Edits to a minibinder against a DUF386 domain-containing protein from Planctomycetota bacterium

Target sequence: MIVDRVENGRLYEPMHKQFQKAFAVLRDPAIAQKPDGRYSVDGDDLYYIVQHYTTKPIDQGRFESHRKYIDIQALIAGQETLAWSPIQGLEVVEPYDEAKDIMFYRVGTIQAQARLEPGLFCLLYPNDAHLPSCQVACPAAVHKVVFKIRV

Starting binder sequence: RRPRYDAEDPEVQERFLDYGQSDGELTVAQFAEVMANARRAFARDPGVTPRQVYDDAVRRARRRARRR

Computed backbone of the complex, before any changes:
Amino acid sequence: MIVDRVENGRLYEPMHKQFQKAFAVLRDPAIAQKPDGRYSVDGDDLYYIVQHYTTKPIDQGRFESHRKYIDIQALIAGQETLAWSPIQGLEVVEPYDEAKDIMFYRVGTIQAQARLEPGLFCLLYPNDAHLPSCQVACPAAVHKVVFKIRV
Amino acid sequence: RRPRYDAEDPEVQERFLDYGQSDGELTVAQFAEVMANARRAFARDPGVTPRQVYDDAVRRARRRARRR
């Protein structure tokens, strides 16, 4: 898991051929005007989704992981907690679903937490089990973009 | 007890977008209709699934598009 400021995204662009495009879209102020939905940047190899939701207590969630895609998650507005652990040693509660590219785990030990807010991003690889969208202090509205980058 | 699914759950929202990608591209307007239906349907019927909510909303939207 990498958490850093969006303005530092250039440090991470060499790590994958699509990261330059992903960070360019994320830096563009126009991202804040995109309605909720799915947007292709490079077919299914790079796309992003825009969402609005209300955060919930961490004890109502499950760890998830993805095998086919890397996530870059960033908030346009609001704040949330993202809980993290490596996938090794987690109890699987839903096996990998190839069609959805998702696997679910019981929340066990949380190895790290990140408070996300506008100006930050969270980069998550297939080994990064994560529980996003948790409230910080109370339920709050979030406006989020999630980039999906084919591994 | 709570409904099984919640339209405020980002994973549920992602399911709707995934269904759109598999079945045919969703427009922004169609996704907004799916979300509006989800908010009503999950509150009204705890047994309804995300797939059922999606299929119902898209079927209605396609009928409207074919009117002219």
């Amino acid at each position: 898991m990498i958490v850093d400021r969006v303005e530092n995204g250039r440090l991470y662009e060499p790590m994958h051929k699509q990261f330059q495009k992903a960070f360019a879209v994320l830096r563009d102020p126009a991202i804040a005007q995109k309605p909720d939905g799915r947007y292709s940047v490079d077919g299914d190899d790079l796309y992003y989704i825009v969402q609005h939701y209300t955060t919930k207590p961490i004890d109502q969630g499950r760890f998830e992981s993805h095998r086919k895609y890397i996530d870059i998650q960033a908030l346009i507005a609001g704040q949330e907690t993202l809980a993290w652990s490596p996938i090794q040693g987690l109890e699987v509660v839903e096996p990998y679903d190839e069609a959805k590219d998702i696997m679910f785990y019981r929340v066990g030990t949380i190895q790290a937490q990140a408070r996300l807010e506008p100006g930050l991003f969270c980069l998550l690889y297939p080994n990064d089990a994560h529980l996003p969208s948790c409230q910080v202090a109370c339920p709050a509205a979030v406006h989020k973009v999630v980039f999906k980058i084919r591994v | 007890r709570r409904p099984r699914y919640d339209a405020e759950d980002p994973e549920v929202q992602e399911r709707f977008l995934d269904y759109g990608q598999s079945d045919g591209e969703l427009t922004v307007a169609q996704f907004a209709e799916v979300m509006a239906n989800a908010r009503r349907a999950f509150a009204r019927d705890p047994g309804v699934t995300p797939r059922q909510v999606y299929d119902d909303a898209v079927r209605r939207a396609r009928r409207r598009a074919r009117r002219r």

All structures and binding outcomes here were predicted computationally, and none was measured.

Variant 1. The starting design, the first reference, had glutamate 8 changed to alanine and glutamate 14 to aspartate. Glu8 had hydrogen-bonded to target Thr54, and Glu14 had rested against target Ile49. The modelled interface improved, and this became the reference. In a shifted pose, Ala8 made a backbone-to-backbone hydrogen bond with Thr54, and Asp14 bonded to target Gln51. Binder Asp9 and Pro10 reached target Lys56, although Pro10 lost its bond to Gln51. Binder Glu11 traded target Phe104 for a salt bridge with target Arg62, and binder Arg15 no longer sat near the like-charged target Lys100. The shorter side chains may together have allowed this reseating.

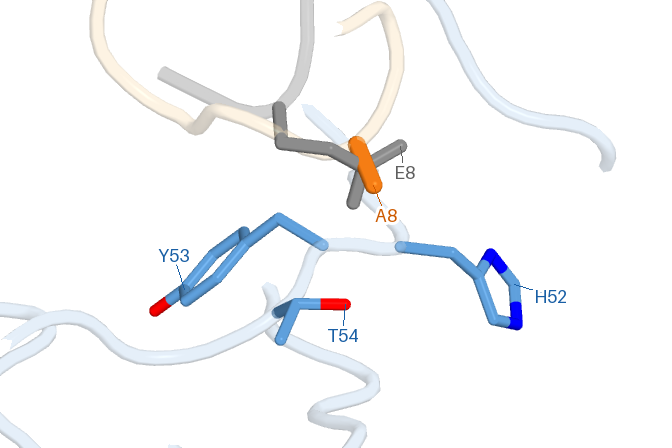
Glutamate 8 to alanine beside target His52, Tyr53 and Thr54, with the old side chain gray, the new one orange and the target blue. The close-ups each come from a single predicted structure, whose polar contacts are dashed; the text counts only contacts that most of the models share.

Variant 2. Proline 10 went to tyrosine and glutamine 21 to arginine. In the binder's first helix, Pro10 had nestled against target Tyr53, Lys56 and Ser133, while Gln21 had bonded to the backbone of target Ala99. The variant ranked far lower, with no reliable placement. Losing proline's compact, rigid ring may have disturbed the fit, as might a positive charge near target Lys100.

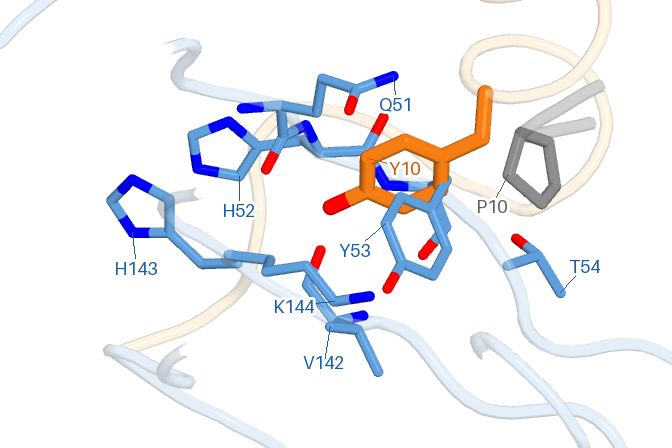
Proline 10 to tyrosine, overlaid on the reference pose near target His52, Tyr53 and Thr54.

Variant 3. The edits were leucine 17 to methionine and valine 28 to aspartate. Leu17 had touched target Ile49 and Gln51; Val28, in the second helix, had touched target Pro35 and Tyr39. The modelled interface deteriorated sharply, and the pose became uncertain. Aspartate plausibly suited those rings poorly, though methionine's flexibility could also have mattered.

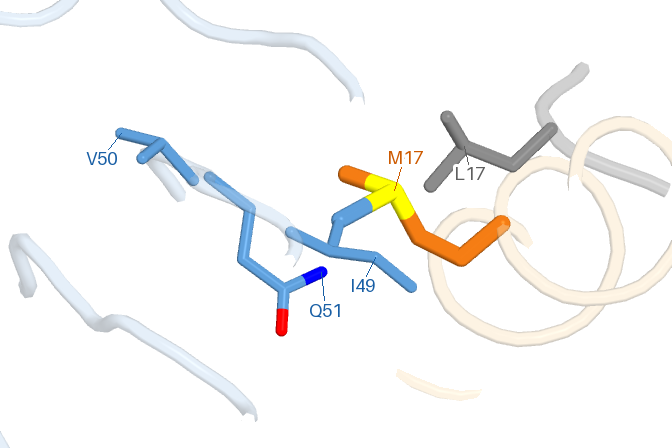
Leucine 17 to methionine beside target Ile49, Val50 and Gln51.

Variant 4. Alanine 8, backbone-bonded to target Thr54, became glutamine, and aspartate 18, lying against target Lys100, became glutamate. This ranked much lower and gave no dependable pose. The contacts offered little explanation, since the bond at position 8 needed no side chain and position 18 kept its charge.

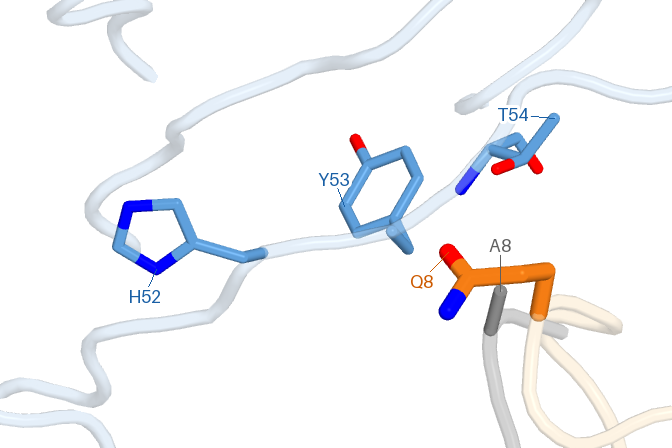
Alanine 8 to glutamine, overlaid on the reference pose near target His52, Tyr53 and Thr54.

Variant 5. Proline 10 and valine 28 both went to glutamate. The former had met target Tyr53, Lys56 and Ser133, the latter target Pro35 and Tyr39. A large deterioration of the modelled interface left the binder's position unresolved. Both edits put charge against a tyrosine where a nonpolar side chain had been, probably at a cost in shed water.

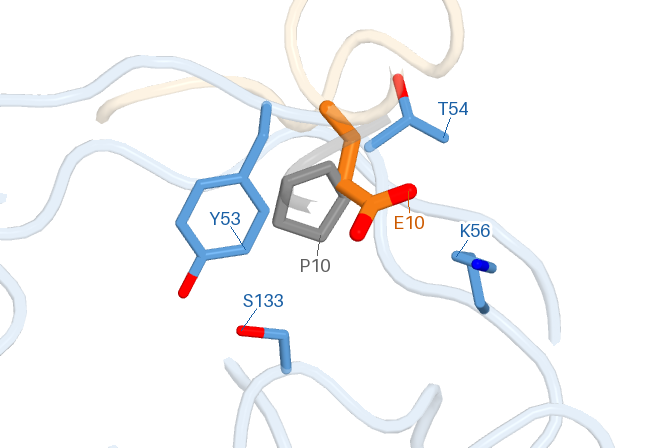
Proline 10 to glutamate, overlaid on the reference pose near target Tyr53, Lys56 and Ser133.

Variant 6. Aspartate 18 was changed to leucine and serine 22 to alanine. Asp18 had contacted target Lys100, whereas Ser22 had only grazed target Ala99. The pair ranked far lower, without a trustworthy pose. Removing an acid beside a lysine seemed the likelier cause, though it was not isolated.

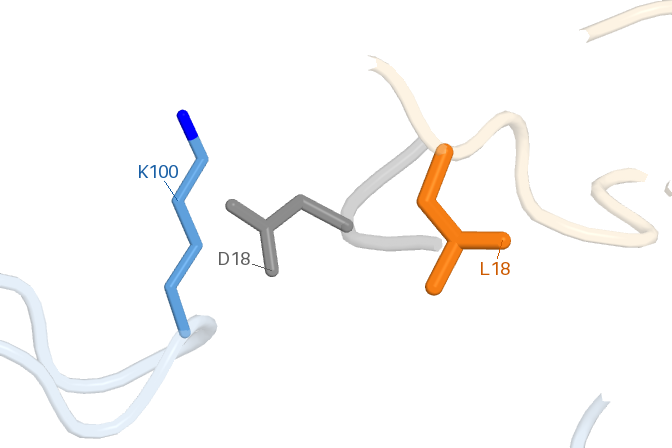
Aspartate 18 to leucine, overlaid on the reference pose near target Lys100.

Variant 7. Proline 10 to serine accompanied valine 28 to aspartate, at the contacts with target Tyr53, Lys56 and Ser133 and with target Pro35 and Tyr39, respectively. Again the modelled interface deteriorated greatly, and docking was uncertain. Serine was too small for crowding to be likely, so lost nonpolar contact or rigidity made a better explanation.

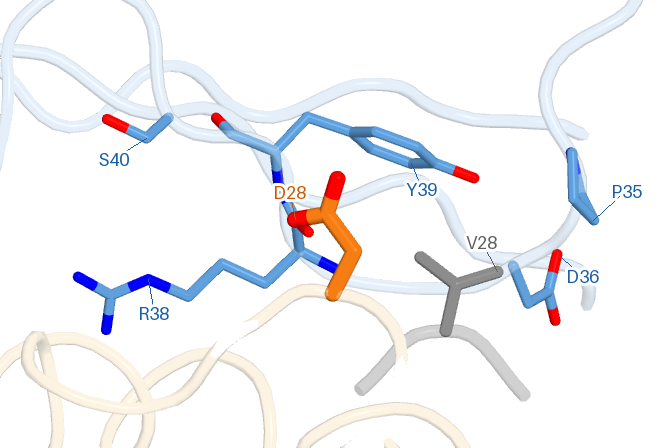
Valine 28 to aspartate near target Pro35 and Tyr39.

Variant 8. Leucine 17 became serine and phenylalanine 31 became tyrosine. Leu17 had lain against target Ile49 and Gln51, and Phe31, in the second helix, against target Asp36 and Gly37. The variant ranked far below the reference and could not be placed reliably. Tyrosine kept the ring, whereas serine probably left Ile49 poorly covered.

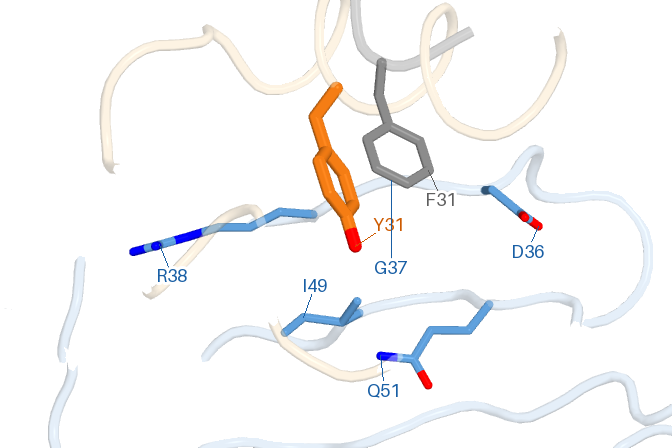
Phenylalanine 31 to tyrosine near target Asp36 and Gly37.

Variant 9. Leucine 17, against target Ile49 and Gln51, went to phenylalanine, and phenylalanine 31, against target Asp36 and Gly37, went to tyrosine. The modelled interface improved, and both edits entered the reference. Phe17 kept leucine's contacts and added target Gly37 and Arg38. Tyr31 kept its predecessor's partners, while binder Glu11 lost its bridge to target Arg62. The broad ring at 17 probably covered the target's strands more fully. Only position 17 separated this variant from variant 8, so phenylalanine clearly outranked serine, but the gain over the previous reference belonged to the pair.

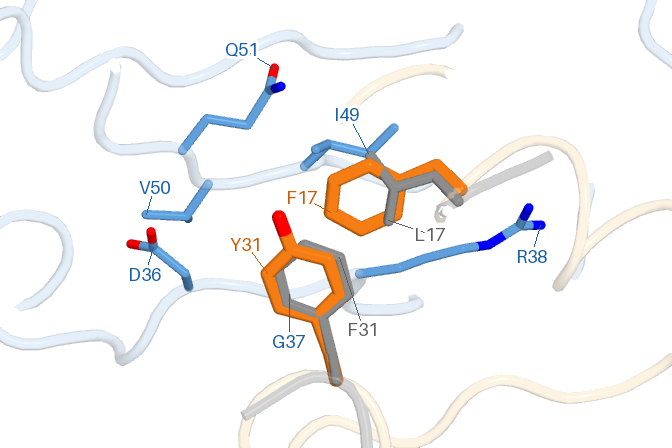
Leucine 17 to phenylalanine and phenylalanine 31 to tyrosine near target Asp36, Gly37, Arg38, Ile49 and Gln51.

Variant 10. Phenylalanine 17 and valine 28 each became aspartate. Phe17 had spanned target Gly37, Arg38, Ile49 and Gln51, and Val28 had touched target Tyr39. The result ranked much lower, its pose in doubt. Small charged groups presumably could not replace these nonpolar contacts, even with Arg38 nearby.

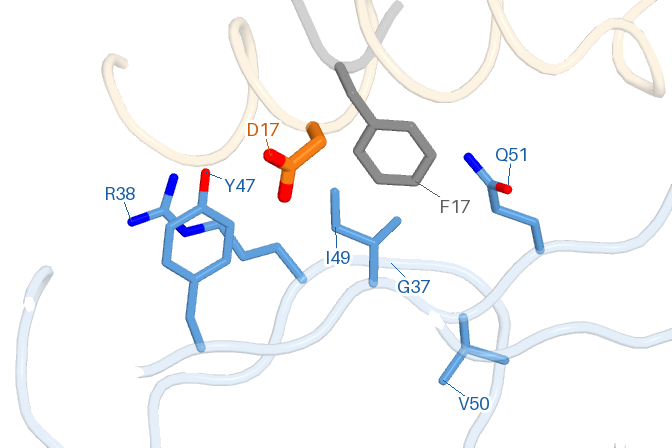
Phenylalanine 17 to aspartate near target Gly37, Arg38, Ile49 and Gln51.

Variant 11. The edits were aspartate 9 to glutamine and aspartate 14 to histidine. Loop residue Asp9 had formed a salt bridge with target Lys56; Asp14 had bonded to target Gln51, close to the like-charged target Glu64. The modelled interface deteriorated severely, leaving no credible pose. Any relief of repulsion was perhaps outweighed by losing the bridge or disturbing the hydrogen bond.

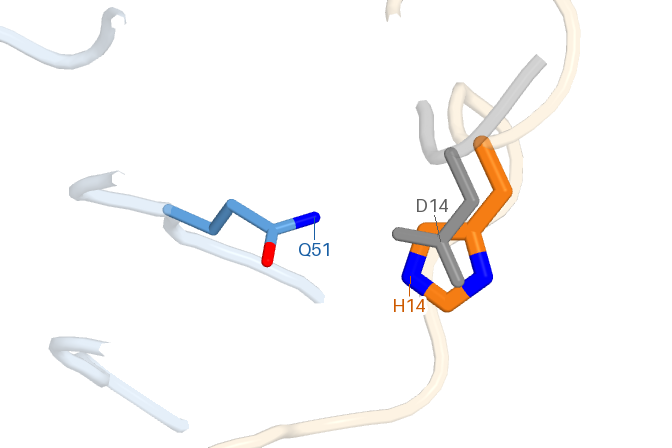
Aspartate 14 to histidine, overlaid on the reference pose near target Gln51.

Variant 12. Aspartate 18, beside target Lys100, went to serine, and tyrosine 31, over target Asp36 and Gly37, to asparagine. The variant ranked far lower, with uncertain placement. Glycine leaves backbone exposed for a flat ring to lie on, and asparagine may have covered too little of it. The lost acid could also have contributed.

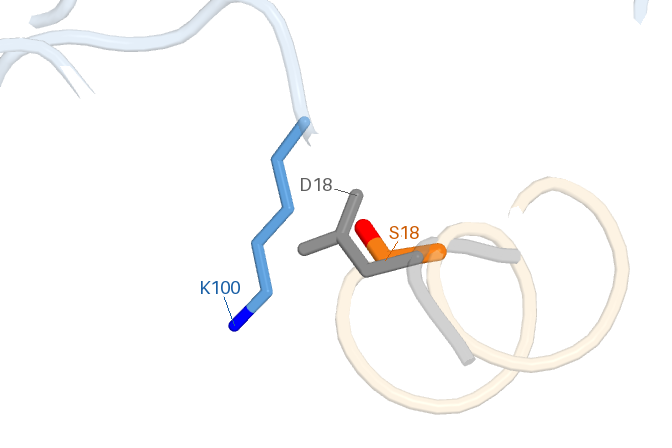
Aspartate 18 to serine, overlaid on the reference pose near target Lys100.

Variant 13. Phenylalanine 17 to tyrosine was paired with aspartate 18 to serine. The ring had touched target Gly37, Arg38, Ile49 and Gln51, and the acid target Lys100. The modelled interface deteriorated markedly, and no pose was dependable. The hydroxyl may have lacked room, but Ser18, shared with variant 12, could have accounted for the loss.

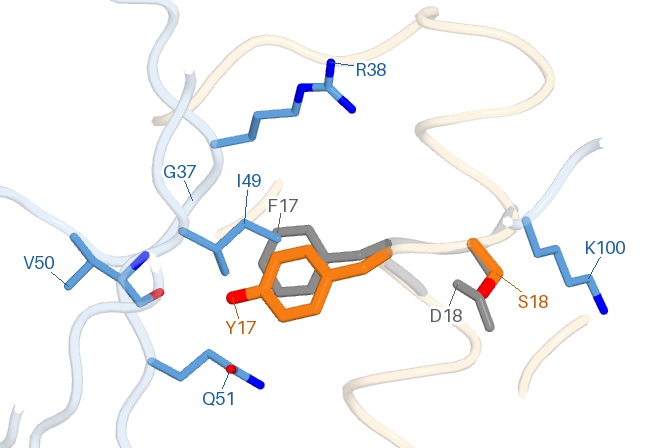
Phenylalanine 17 to tyrosine and aspartate 18 to serine, overlaid on the reference pose near target Gly37, Ile49 and Lys100.

Variant 14. Alanine 8 became glycine and aspartate 18 phenylalanine, at the backbone bond to target Thr54 and the contact with target Lys100. This ranked far lower and docked unreliably. Glycine may have loosened the loop, while phenylalanine, like every replacement at 18, gave up aspartate's combination of short reach and negative charge.

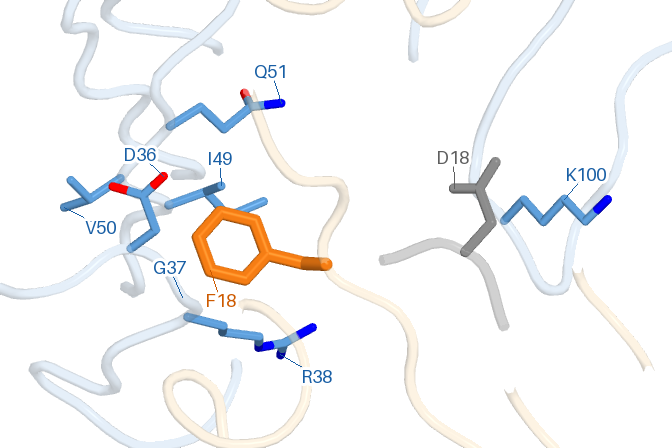
Aspartate 18 to phenylalanine, overlaid on the reference pose near target Arg38, Ile49 and Lys100.

Variant 15. Proline 10 was changed to tryptophan and tyrosine 31 to arginine. Pro10 had fitted against target Tyr53, Lys56 and Ser133, and Tyr31 against target Asp36 and Gly37. The modelled interface deteriorated steeply, with the pose unresolved. Arginine's possible attraction to Asp36 apparently did not offset the loss of the proline, the aromatic ring at 31, or both.

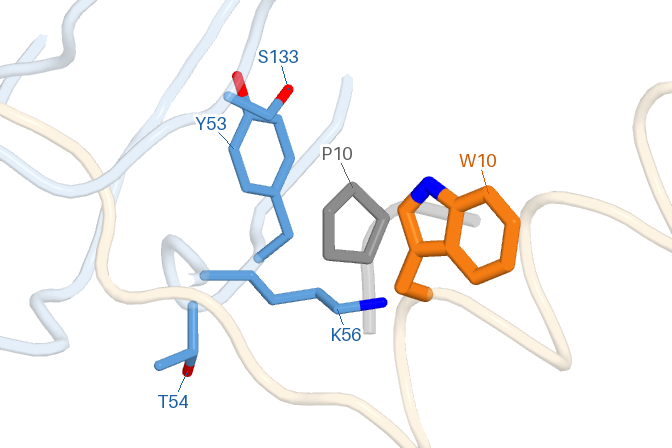
Proline 10 to tryptophan, overlaid on the reference pose near target Tyr53, Lys56 and Ser133.

Variant 16. Alanine 8, bonded to target Thr54, went to valine, and proline 10, against target Tyr53, Lys56 and Ser133, to isoleucine. The variant ranked much lower and lacked a reliable pose. Both positions stayed nonpolar, suggesting that shape or backbone geometry mattered where the loop entered the helix.

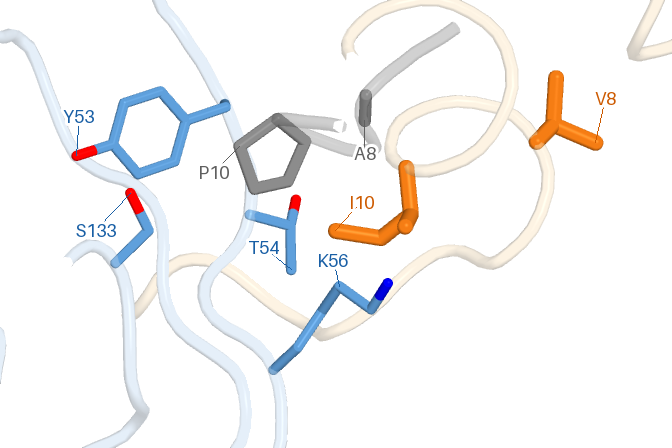
Proline 10 to isoleucine and alanine 8 to valine, overlaid on the reference pose near target Tyr53, Thr54 and Lys56.

Variant 17. Aspartate 9 became glutamine and glutamate 11 leucine. Each had made a salt bridge with target Lys56. The modelled interface deteriorated greatly, and placement was doubtful. Neither new residue could balance the lysine's charge, a likely cause.

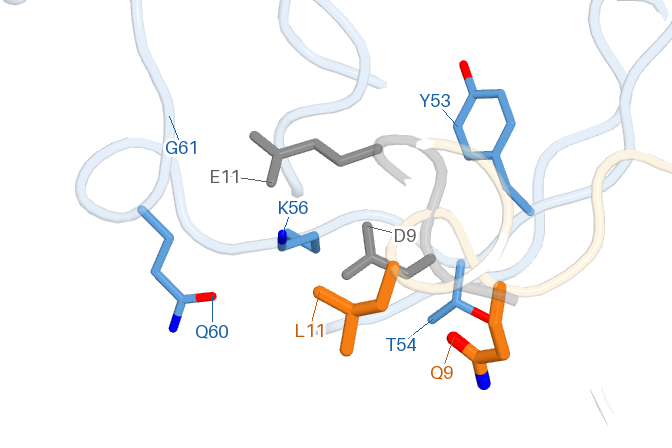
Aspartate 9 to glutamine and glutamate 11 to leucine, overlaid on the reference pose near target Lys56.

Variant 18. Valine 28, against target Tyr39, went to alanine, and tyrosine 31, against target Asp36 and Gly37, to phenylalanine. The pair ranked far lower, without a convincing pose. Earlier references had accommodated Phe31, so alanine's smaller surface was the likelier cause, though the hydroxyl might have mattered alongside Phe17.

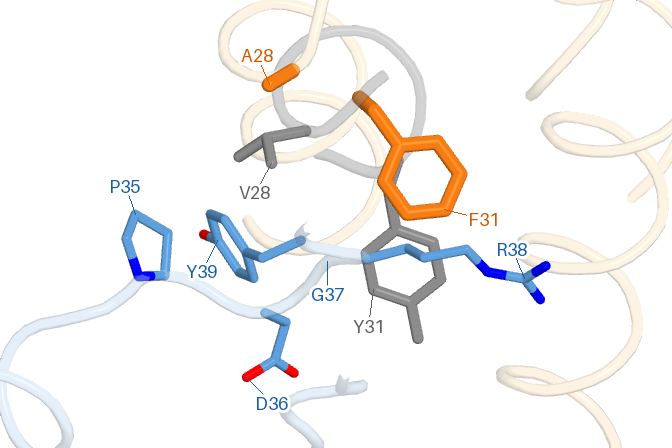
Tyrosine 31 to phenylalanine and valine 28 to alanine near target Asp36, Gly37 and Tyr39.

The best design overall was variant 9, carrying Ala8, Asp14, Phe17 and Tyr31. It ranked far higher than the start, and its interface was predicted with confidence.

Final binder sequence: RRPRYDAADPEVQDRFFDYGQSDGELTVAQYAEVMANARRAFARDPGVTPRQVYDDAVRRARRRARRR

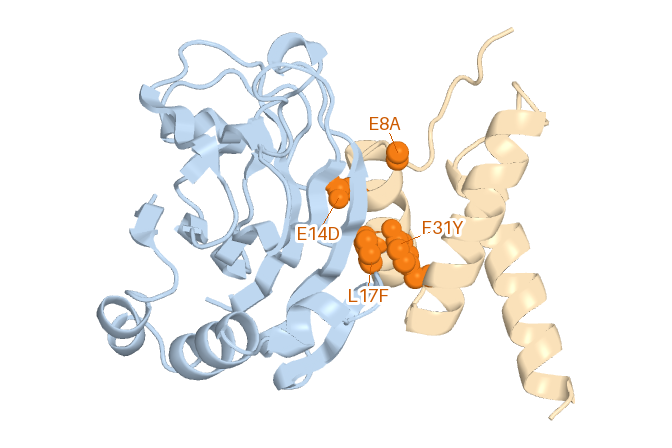
The final complex, with the target pale blue, the binder pale orange and the side chains that differ from the start as orange spheres.

Against this target, the predictions favored nonpolar cover over the strands: binder Phe17 across target Gly37, Arg38, Ile49 and Gln51, an aromatic ring at binder 31 over target Asp36 and Gly37, and binder Val28 against target Tyr39. They also favored binder Ala8, backbone-bonded to target Thr54, and Pro10 against target Tyr53. The best design set binder Asp9 and Glu11 beside target Lys56, and Asp18 beside target Lys100. Binder Gln13 and Asp14 hydrogen-bonded to target Gln51, with Gln13 also bonding to the backbone of target His52 and Gln21 to that of target Ala99.

The predictions argued against replacing Pro10 or Asp18, stripping the acids around target Lys56, shrinking or charging binder positions 17 and 28, and removing the ring at 31. Because every variant carried two edits, these preferences remained inferences about individual positions.